# Substitutions at the interface of a nanobody with a BrnT family toxin

The target is a BrnT family toxin from a Terriglobia bacterium, possibly a single domain of the protein. The site of interest combines β-strands with neighbouring loops and helices and includes both acidic and nonpolar side chains.

Target sequence: MNFDWDDANRKHVARHAIGQEEAEDALLIEPSEFELQDHDREDRGLCFGRSRRGRLLTVFYTVRRGKTRVVTAYDMTKEQQLLYFEGQ

Starting nanobody (VHH): QVQLVETGGGLVQAGGSLRLSCATSGFSVRSNFMGWYRQAPGKERELVASIRVLGYTNYADSVKGRFTISRDNAKNTISLEMNSLKPDDTAVYYCNIVGSGYRYRSNWGQGTQVTVSS

All structures and binding effects described here, however plausible, are computed rather than measured. Numbering is sequential along each chain.

In the starting model, CDR2 supplies much of the interface. Its Arg52 forms a salt bridge with target Glu33, Val53 also contacts that glutamate, and Leu54 and Tyr56 lie against the surface around target Val63. Each mutant is built on and compared with the best design so far, called the parent sequence.

## 1. F33L

When F33L is applied, binding is predicted to weaken. In the parent sequence, Phe33 of CDR1 rests against target Pro31 and Glu33. The leucine mutant cannot be placed reliably, so its contacts offer no explanation, and the substitution is discarded.

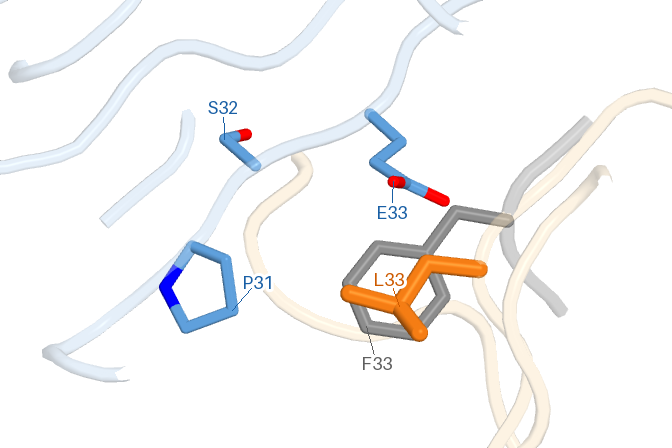
F33L, with the old side chain in gray, the new one in orange, and target Pro31, Ser32 and Glu33 in blue. These views use one predicted model apiece and draw its polar contacts as dashes; some don't hold up in repeat predictions, and the text doesn't count them.

## 2. Y102V

The Y102V mutant shows essentially unchanged predicted binding. Tyr102 in CDR3 only grazes target Leu83, and valine similarly brushes target Glu86, while binder Ser31 gains contact with target Glu35. One marginal contact apparently replaces another, and the parent sequence is retained.

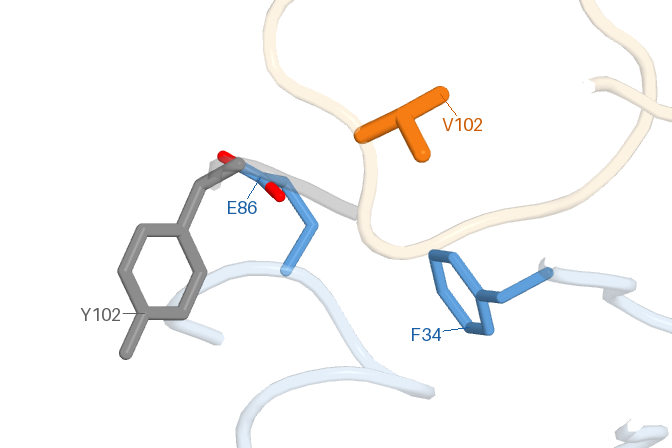
Y102V near target Phe34 and Glu86, with the old binder superimposed on the new pose.

## 3. R30W + L54E + V98L

For R30W + L54E + V98L, modelled binding is weaker than that of the parent sequence, which stands. No dependable pose emerges. Binder Arg30 had formed a salt bridge with target Asp43, Leu54 had nestled against target Asp43, Arg44 and Tyr61 to Val63, and Val98 had no stable partner. Removing a positive charge and adding a negative one near the aspartate may be unfavorable, although the effects cannot be separated.

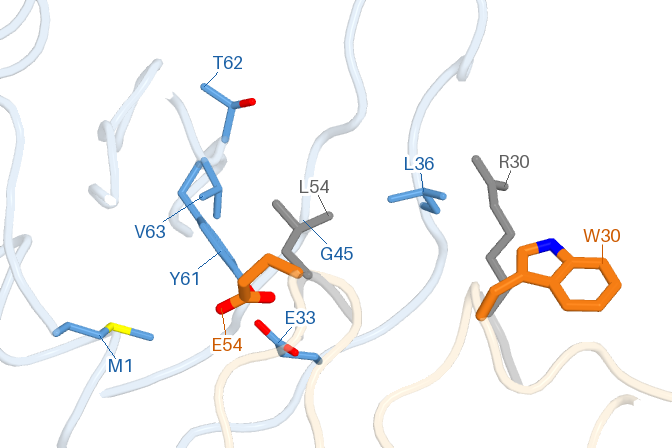
L54E and R30W overlaid on the earlier pose, with target residues including Tyr61, Thr62 and Val63.

## 4. L54W + G101D + R103K

With L54W + G101D + R103K, contact with the target is expected to weaken. The mutant lacks a reliable pose and is dropped. Tryptophan may be too large for the space that binder Leu54 occupies. The CDR3 changes could also contribute, although Gly101 only skimmed target Phe34, Leu83 and Gly87, and Arg103 made no persistent contact.

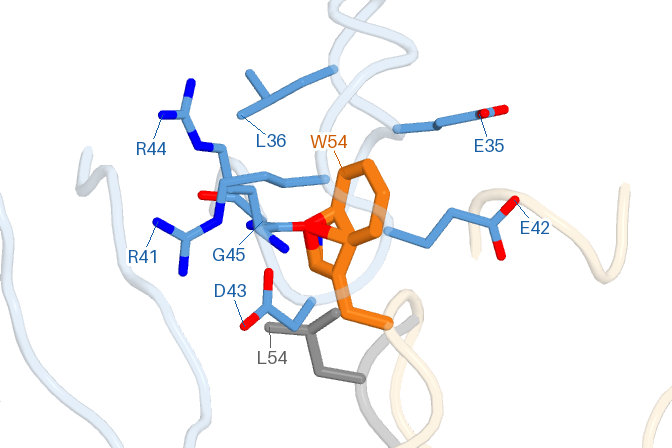
L54W beside target Glu35, Leu36 and Arg41 to Gly45.

## 5. V53A + G101A + R103N

The V53A + G101A + R103N mutant shows reduced predicted binding and is not kept. Binder Val53 had packed against target Glu33 and hydrogen-bonded to it through the backbone. Alanine offers less packing surface, but with an uncertain pose and two accompanying CDR3 substitutions, the cause remains open.

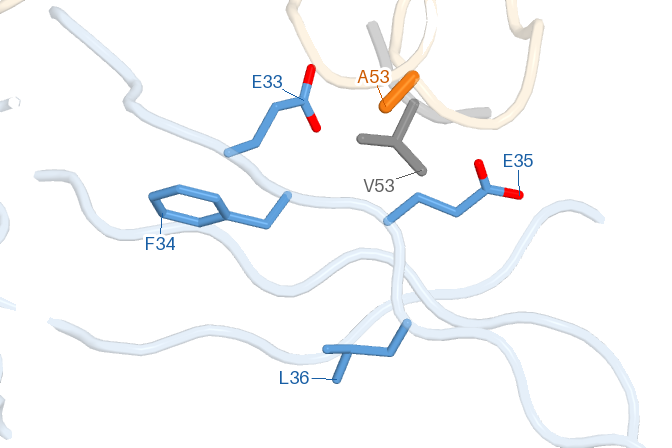
V53A beside target Glu33, Phe34, Glu35 and Leu36.

## 6. G99L

For G99L, computed binding falls below that of the parent sequence. The backbone of Gly99 in CDR3 had hydrogen-bonded to target Ser32, whereas the mutant has no well-defined placement. A side chain here may obstruct that close approach, and glycine stays.

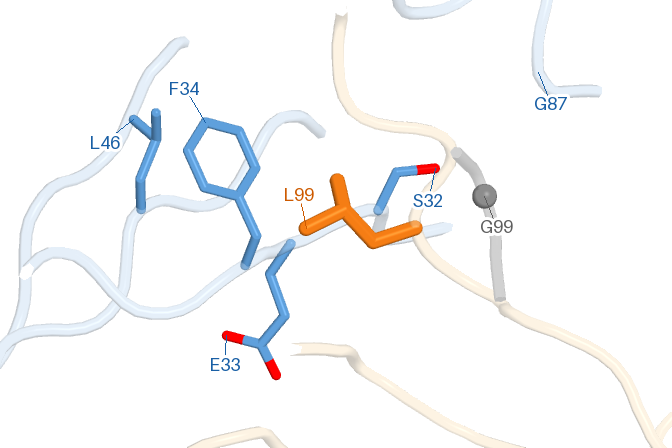
G99L among target Ser32, Glu33, Phe34, Leu46 and Gly87.

## 7. S100P

When S100P is applied, binding is predicted to strengthen. Ser100 in CDR3 made only glancing contact with target Ser32, Phe34 and Gly87, but proline sits against target Tyr84. Its ring suits an aromatic neighbour and restricts the backbone, which may steady the loop. The gain comes despite loss of the salt bridge between binder Arg30 and target Asp43. This mutant becomes the parent sequence.

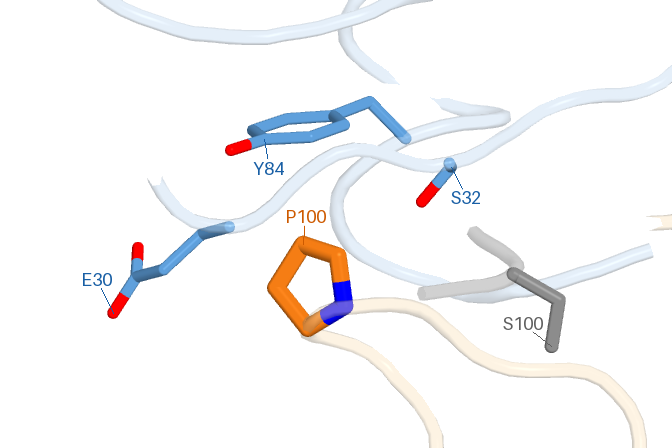
S100P near target Glu30, Ser32 and Tyr84, with the old binder superimposed on the new pose.

## 8. F33L

The F33L mutant, now carrying Pro100, shows greatly improved predicted binding and becomes the parent sequence. Leucine preserves the packing against target Pro31 and Glu33 and adds a backbone-to-backbone hydrogen bond with the latter. Binder Pro100 gains contact with target Phe85, and binder Tyr102 with target Phe34. Binder Tyr56 exchanges its contacts with target Val63 and Thr68 for a hydrogen bond to the target Met1 backbone.

The same substitution was unfavorable in mutant 1, so its effect depends on position 100. The smaller side chain may permit a reseating that is useful only with proline present.

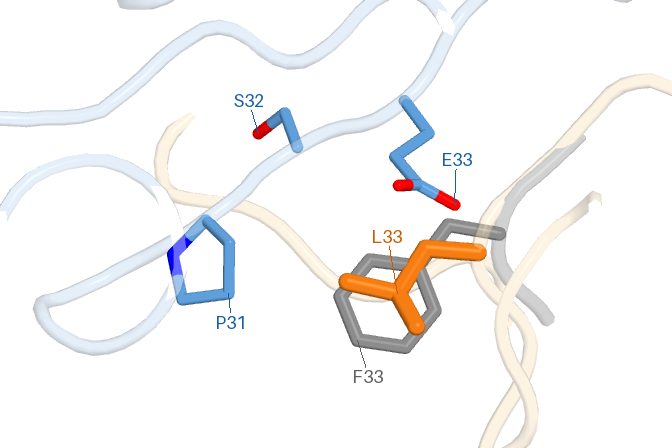
F33L beside target Pro31, Ser32 and Glu33.

## 9. G101L

For G101L, modelled binding is far weaker than that of the parent sequence. Binder Gly101 by now shares a backbone hydrogen bond with target Tyr84, and the leucine mutant finds no convincing pose. Glycine, which is retained, may allow a turn or a close fit that other residues cannot match.

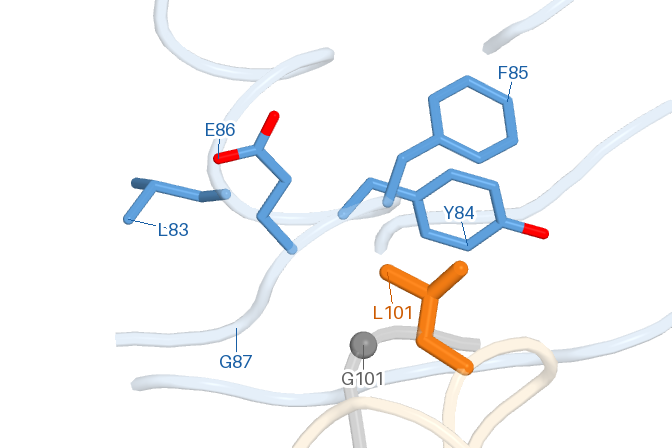
G101L overlaid on the earlier pose, beside target Leu83 to Gly87.

## 10. V53I + V98A + Y102R

With V53I + V98A + Y102R, binding is expected to weaken sharply. The mutant cannot be positioned with confidence and is discarded. Binder Val53 had contacted target Glu33 and Leu36, while Val98 lay at the fringe of the interface. Binder Tyr102 had rested on target Phe34 and Gly87 and hydrogen-bonded to the Gln88 backbone. Crowding at position 53 and loss of the aromatic ring are both possible causes.

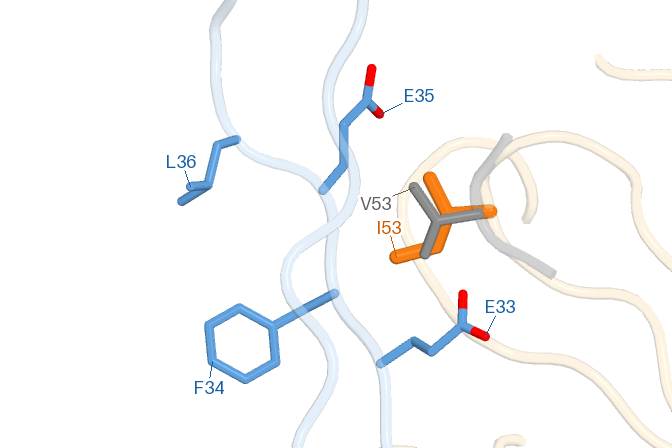
V53I beside target Glu33 to Leu36.

## 11. L33F + G101S + Y102D

The L33F + G101S + Y102D mutant shows reduced predicted binding and is not carried forward. Binder Phe33 keeps the packing but loses the backbone bond to target Glu33. Binder Ser101 bonds to the backbone of target Phe85 instead of Tyr84, and Asp102 holds none of the tyrosine's contacts.

Elsewhere, binder Arg52, Pro100 and Arg105 lose contact with target Met1, Phe85 and Glu86, respectively. New packing of binder Tyr104 against target Ser32 and Gly87 apparently does not compensate.

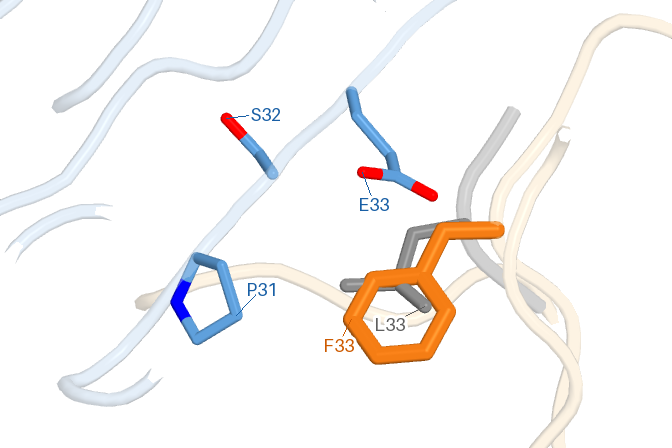
L33F beside target Pro31, Ser32 and Glu33.

## 12. G101V

For G101V, computed binding lies far below that of the parent sequence, which is kept. As with leucine, a model with a backbone bond to target Tyr84 gives way to an unreliable pose. This second isolated substitution supports the inference that binder position 101 has little tolerance for bulk.

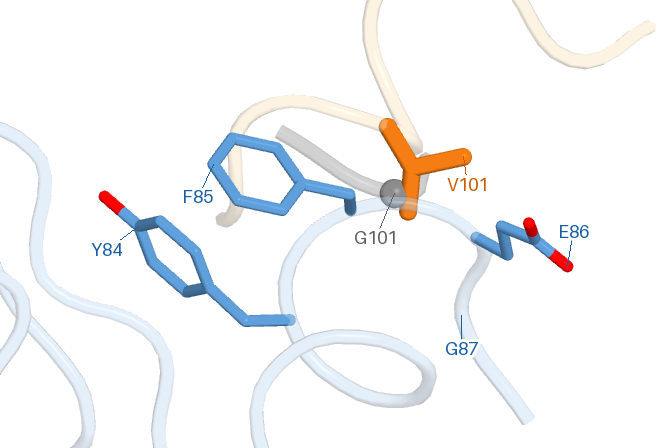
G101V beside target Tyr84 to Gly87.

## 13. P100M

When P100M is applied, binding is predicted to weaken greatly. Binder Pro100 had lain against target Tyr84 and Phe85, and no trustworthy pose is found with methionine. Since both polar serine and flexible, nonpolar methionine fare worse, proline's compact rigidity probably matters more than hydrophobicity alone. Proline stays.

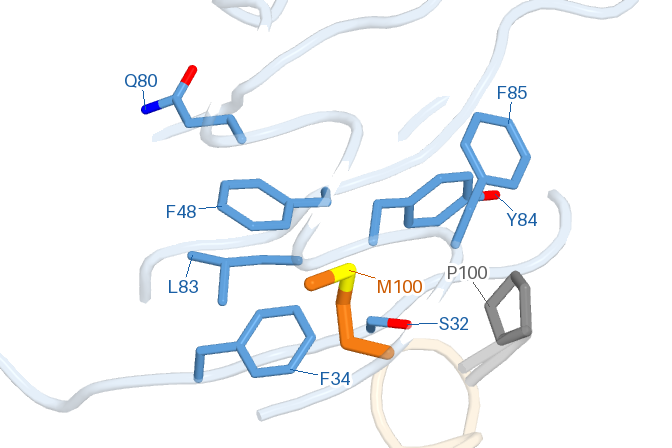
P100M overlaid on the earlier pose, with target residues including Phe34, Tyr84 and Phe85.

## 14. N32R + L33F + Y102Q

The N32R + L33F + Y102Q mutant shows improved predicted binding and becomes the parent sequence. In CDR1, Arg32 packs against target Phe34, which asparagine had scarcely reached, while Phe33 again gives up the backbone bond to target Glu33. In CDR3, Gln102 replaces the tyrosine's contacts with backbone-to-backbone hydrogen bonds to target Phe85 and Glu86. Binder Arg103 also pairs with the Glu86 backbone, and binder Tyr104 meets target Gly87.

This main-chain pairing may outweigh the losses, which include the contacts of binder Pro100 with target Phe85 and binder Arg105 with target Glu86. No single substitution can be credited.

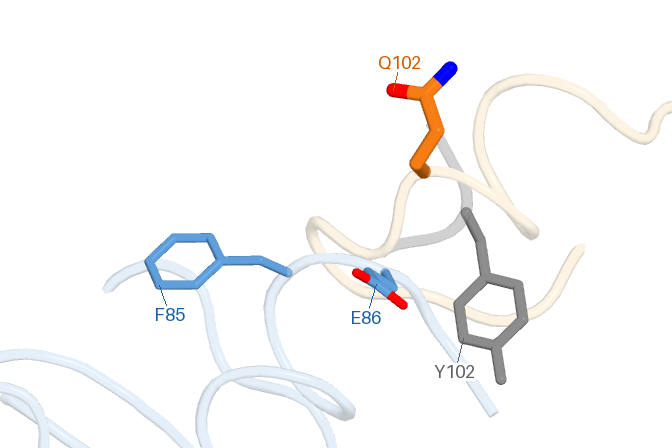
Y102Q near target Phe85 and Glu86, with the old binder superimposed on the new pose.

## 15. R52F

For R52F, modelled binding is far weaker than that of the parent sequence. Binder Arg52 had combined a salt bridge to target Glu33, a hydrogen bond to the target Leu27 backbone, and packing against target Met1, Pro31 and Glu33. Phenylalanine supplies neither charge nor a side-chain donor, which plausibly explains the absence of a settled pose. Arginine is retained.

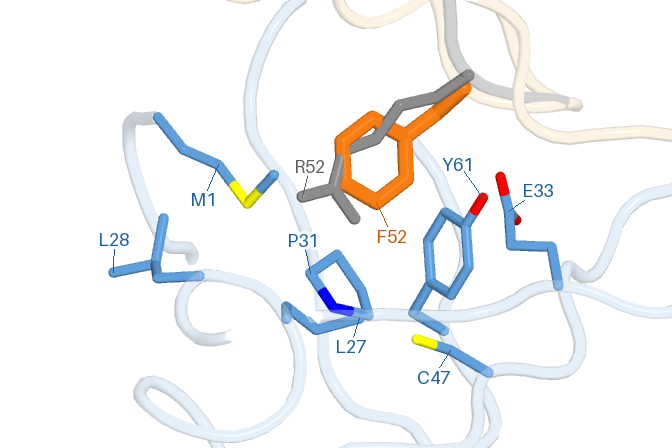
R52F among target residues including Met1, Leu27, Pro31 and Glu33.

## 16. V98L + G99S + R103Y

With V98L + G99S + R103Y, binding is expected to weaken substantially, and the parent sequence stands. Binder Val98 and Gly99 had lightly touched target Pro31 and Ser32. In the mutant CDR3, Leu98 has no lasting contact, Ser99 bonds to the target Glu33 backbone, and Tyr103 loses arginine's hold on target Glu86 and Gln88.

The pose also shifts. Binder Ser31 moves from target Glu35 to Leu36, binder Arg32 moves from target Phe34 to Glu35, and binder Arg30 regains its salt bridge. CDR1 thus appears to slip by one residue along the target, although the responsible substitution is unknown.

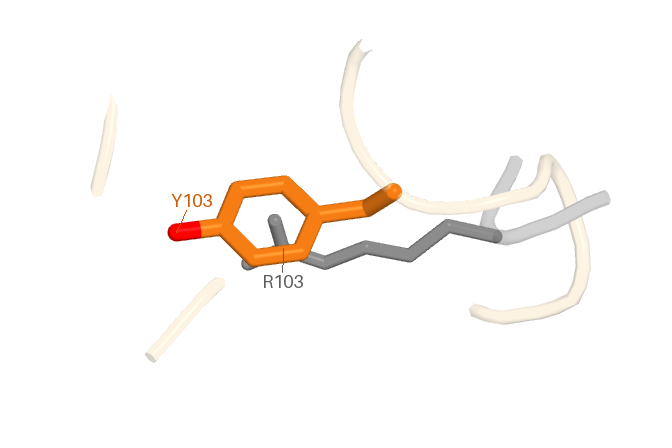
R103Y, with the old binder superimposed on the new pose and no target residue close enough to draw.

## 17. V53L

The V53L mutant shows greatly reduced predicted binding and is discarded. Leucine keeps the backbone bond to target Glu33 and extends its packing across target Phe34 to Leu36, while binder Arg32 gains a bond to the target Gln88 backbone. However, binder Gln102 and Arg103 lose their main-chain pairing with target Phe85 and Glu86. Extra bulk in CDR2 may reseat the binder at the expense of CDR3, so added local contact need not benefit the whole interface.

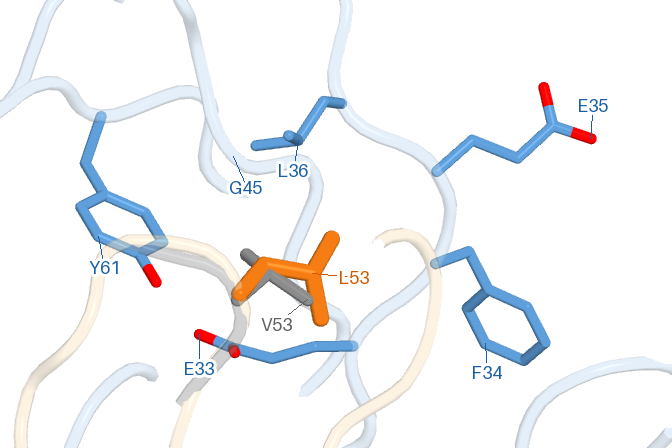
V53L among target Glu33 to Leu36, Gly45 and Tyr61.

## The resulting design and the preferences of the site

The best design is mutant 14, which carries N32R + S100P + Y102Q relative to the start. Its interface is modelled with confidence, and its predicted binding is far better than that of the starting nanobody.

Final sequence: QVQLVETGGGLVQAGGSLRLSCATSGFSVRSRFMGWYRQAPGKERELVASIRVLGYTNYADSVKGRFTISRDNAKNTISLEMNSLKPDDTAVYYCNIVGPGQRYRSNWGQGTQVTVSS

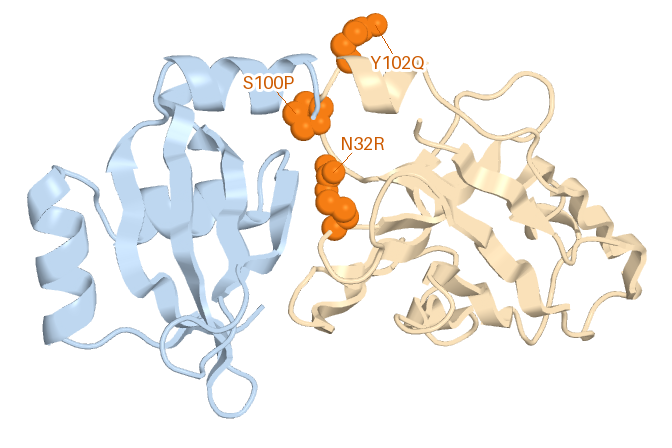
The whole final complex, with the target in pale blue, the binder in pale orange, and side chains that differ from the start as orange spheres.

The predictions favor a binder that engages both the target strand around Glu33 and the target's C-terminal segment, Tyr84 to Gln88. In CDR2, they favor positively charged arginine at 52 and compact valine at 53. Leu54 and Tyr56 cover the adjoining surface, although the former is varied only in combination and the latter never. In CDR1, Ser31 pairs with the target backbone, the long Arg32 side chain lies against target Phe34, and position 33 takes phenylalanine or leucine, depending on context.

In CDR3, the predictions favor Gly99, Pro100 and Gly101, which place a rigid ring against target Tyr84 between two residues without side chains. Gln102 and Arg103 then continue the main-chain pairing, and Tyr104 covers target Gly87. The changes to avoid, on this computed evidence, are bulky side chains at either glycine, loss of the proline, an uncharged aromatic at 52, and enlargement at 53.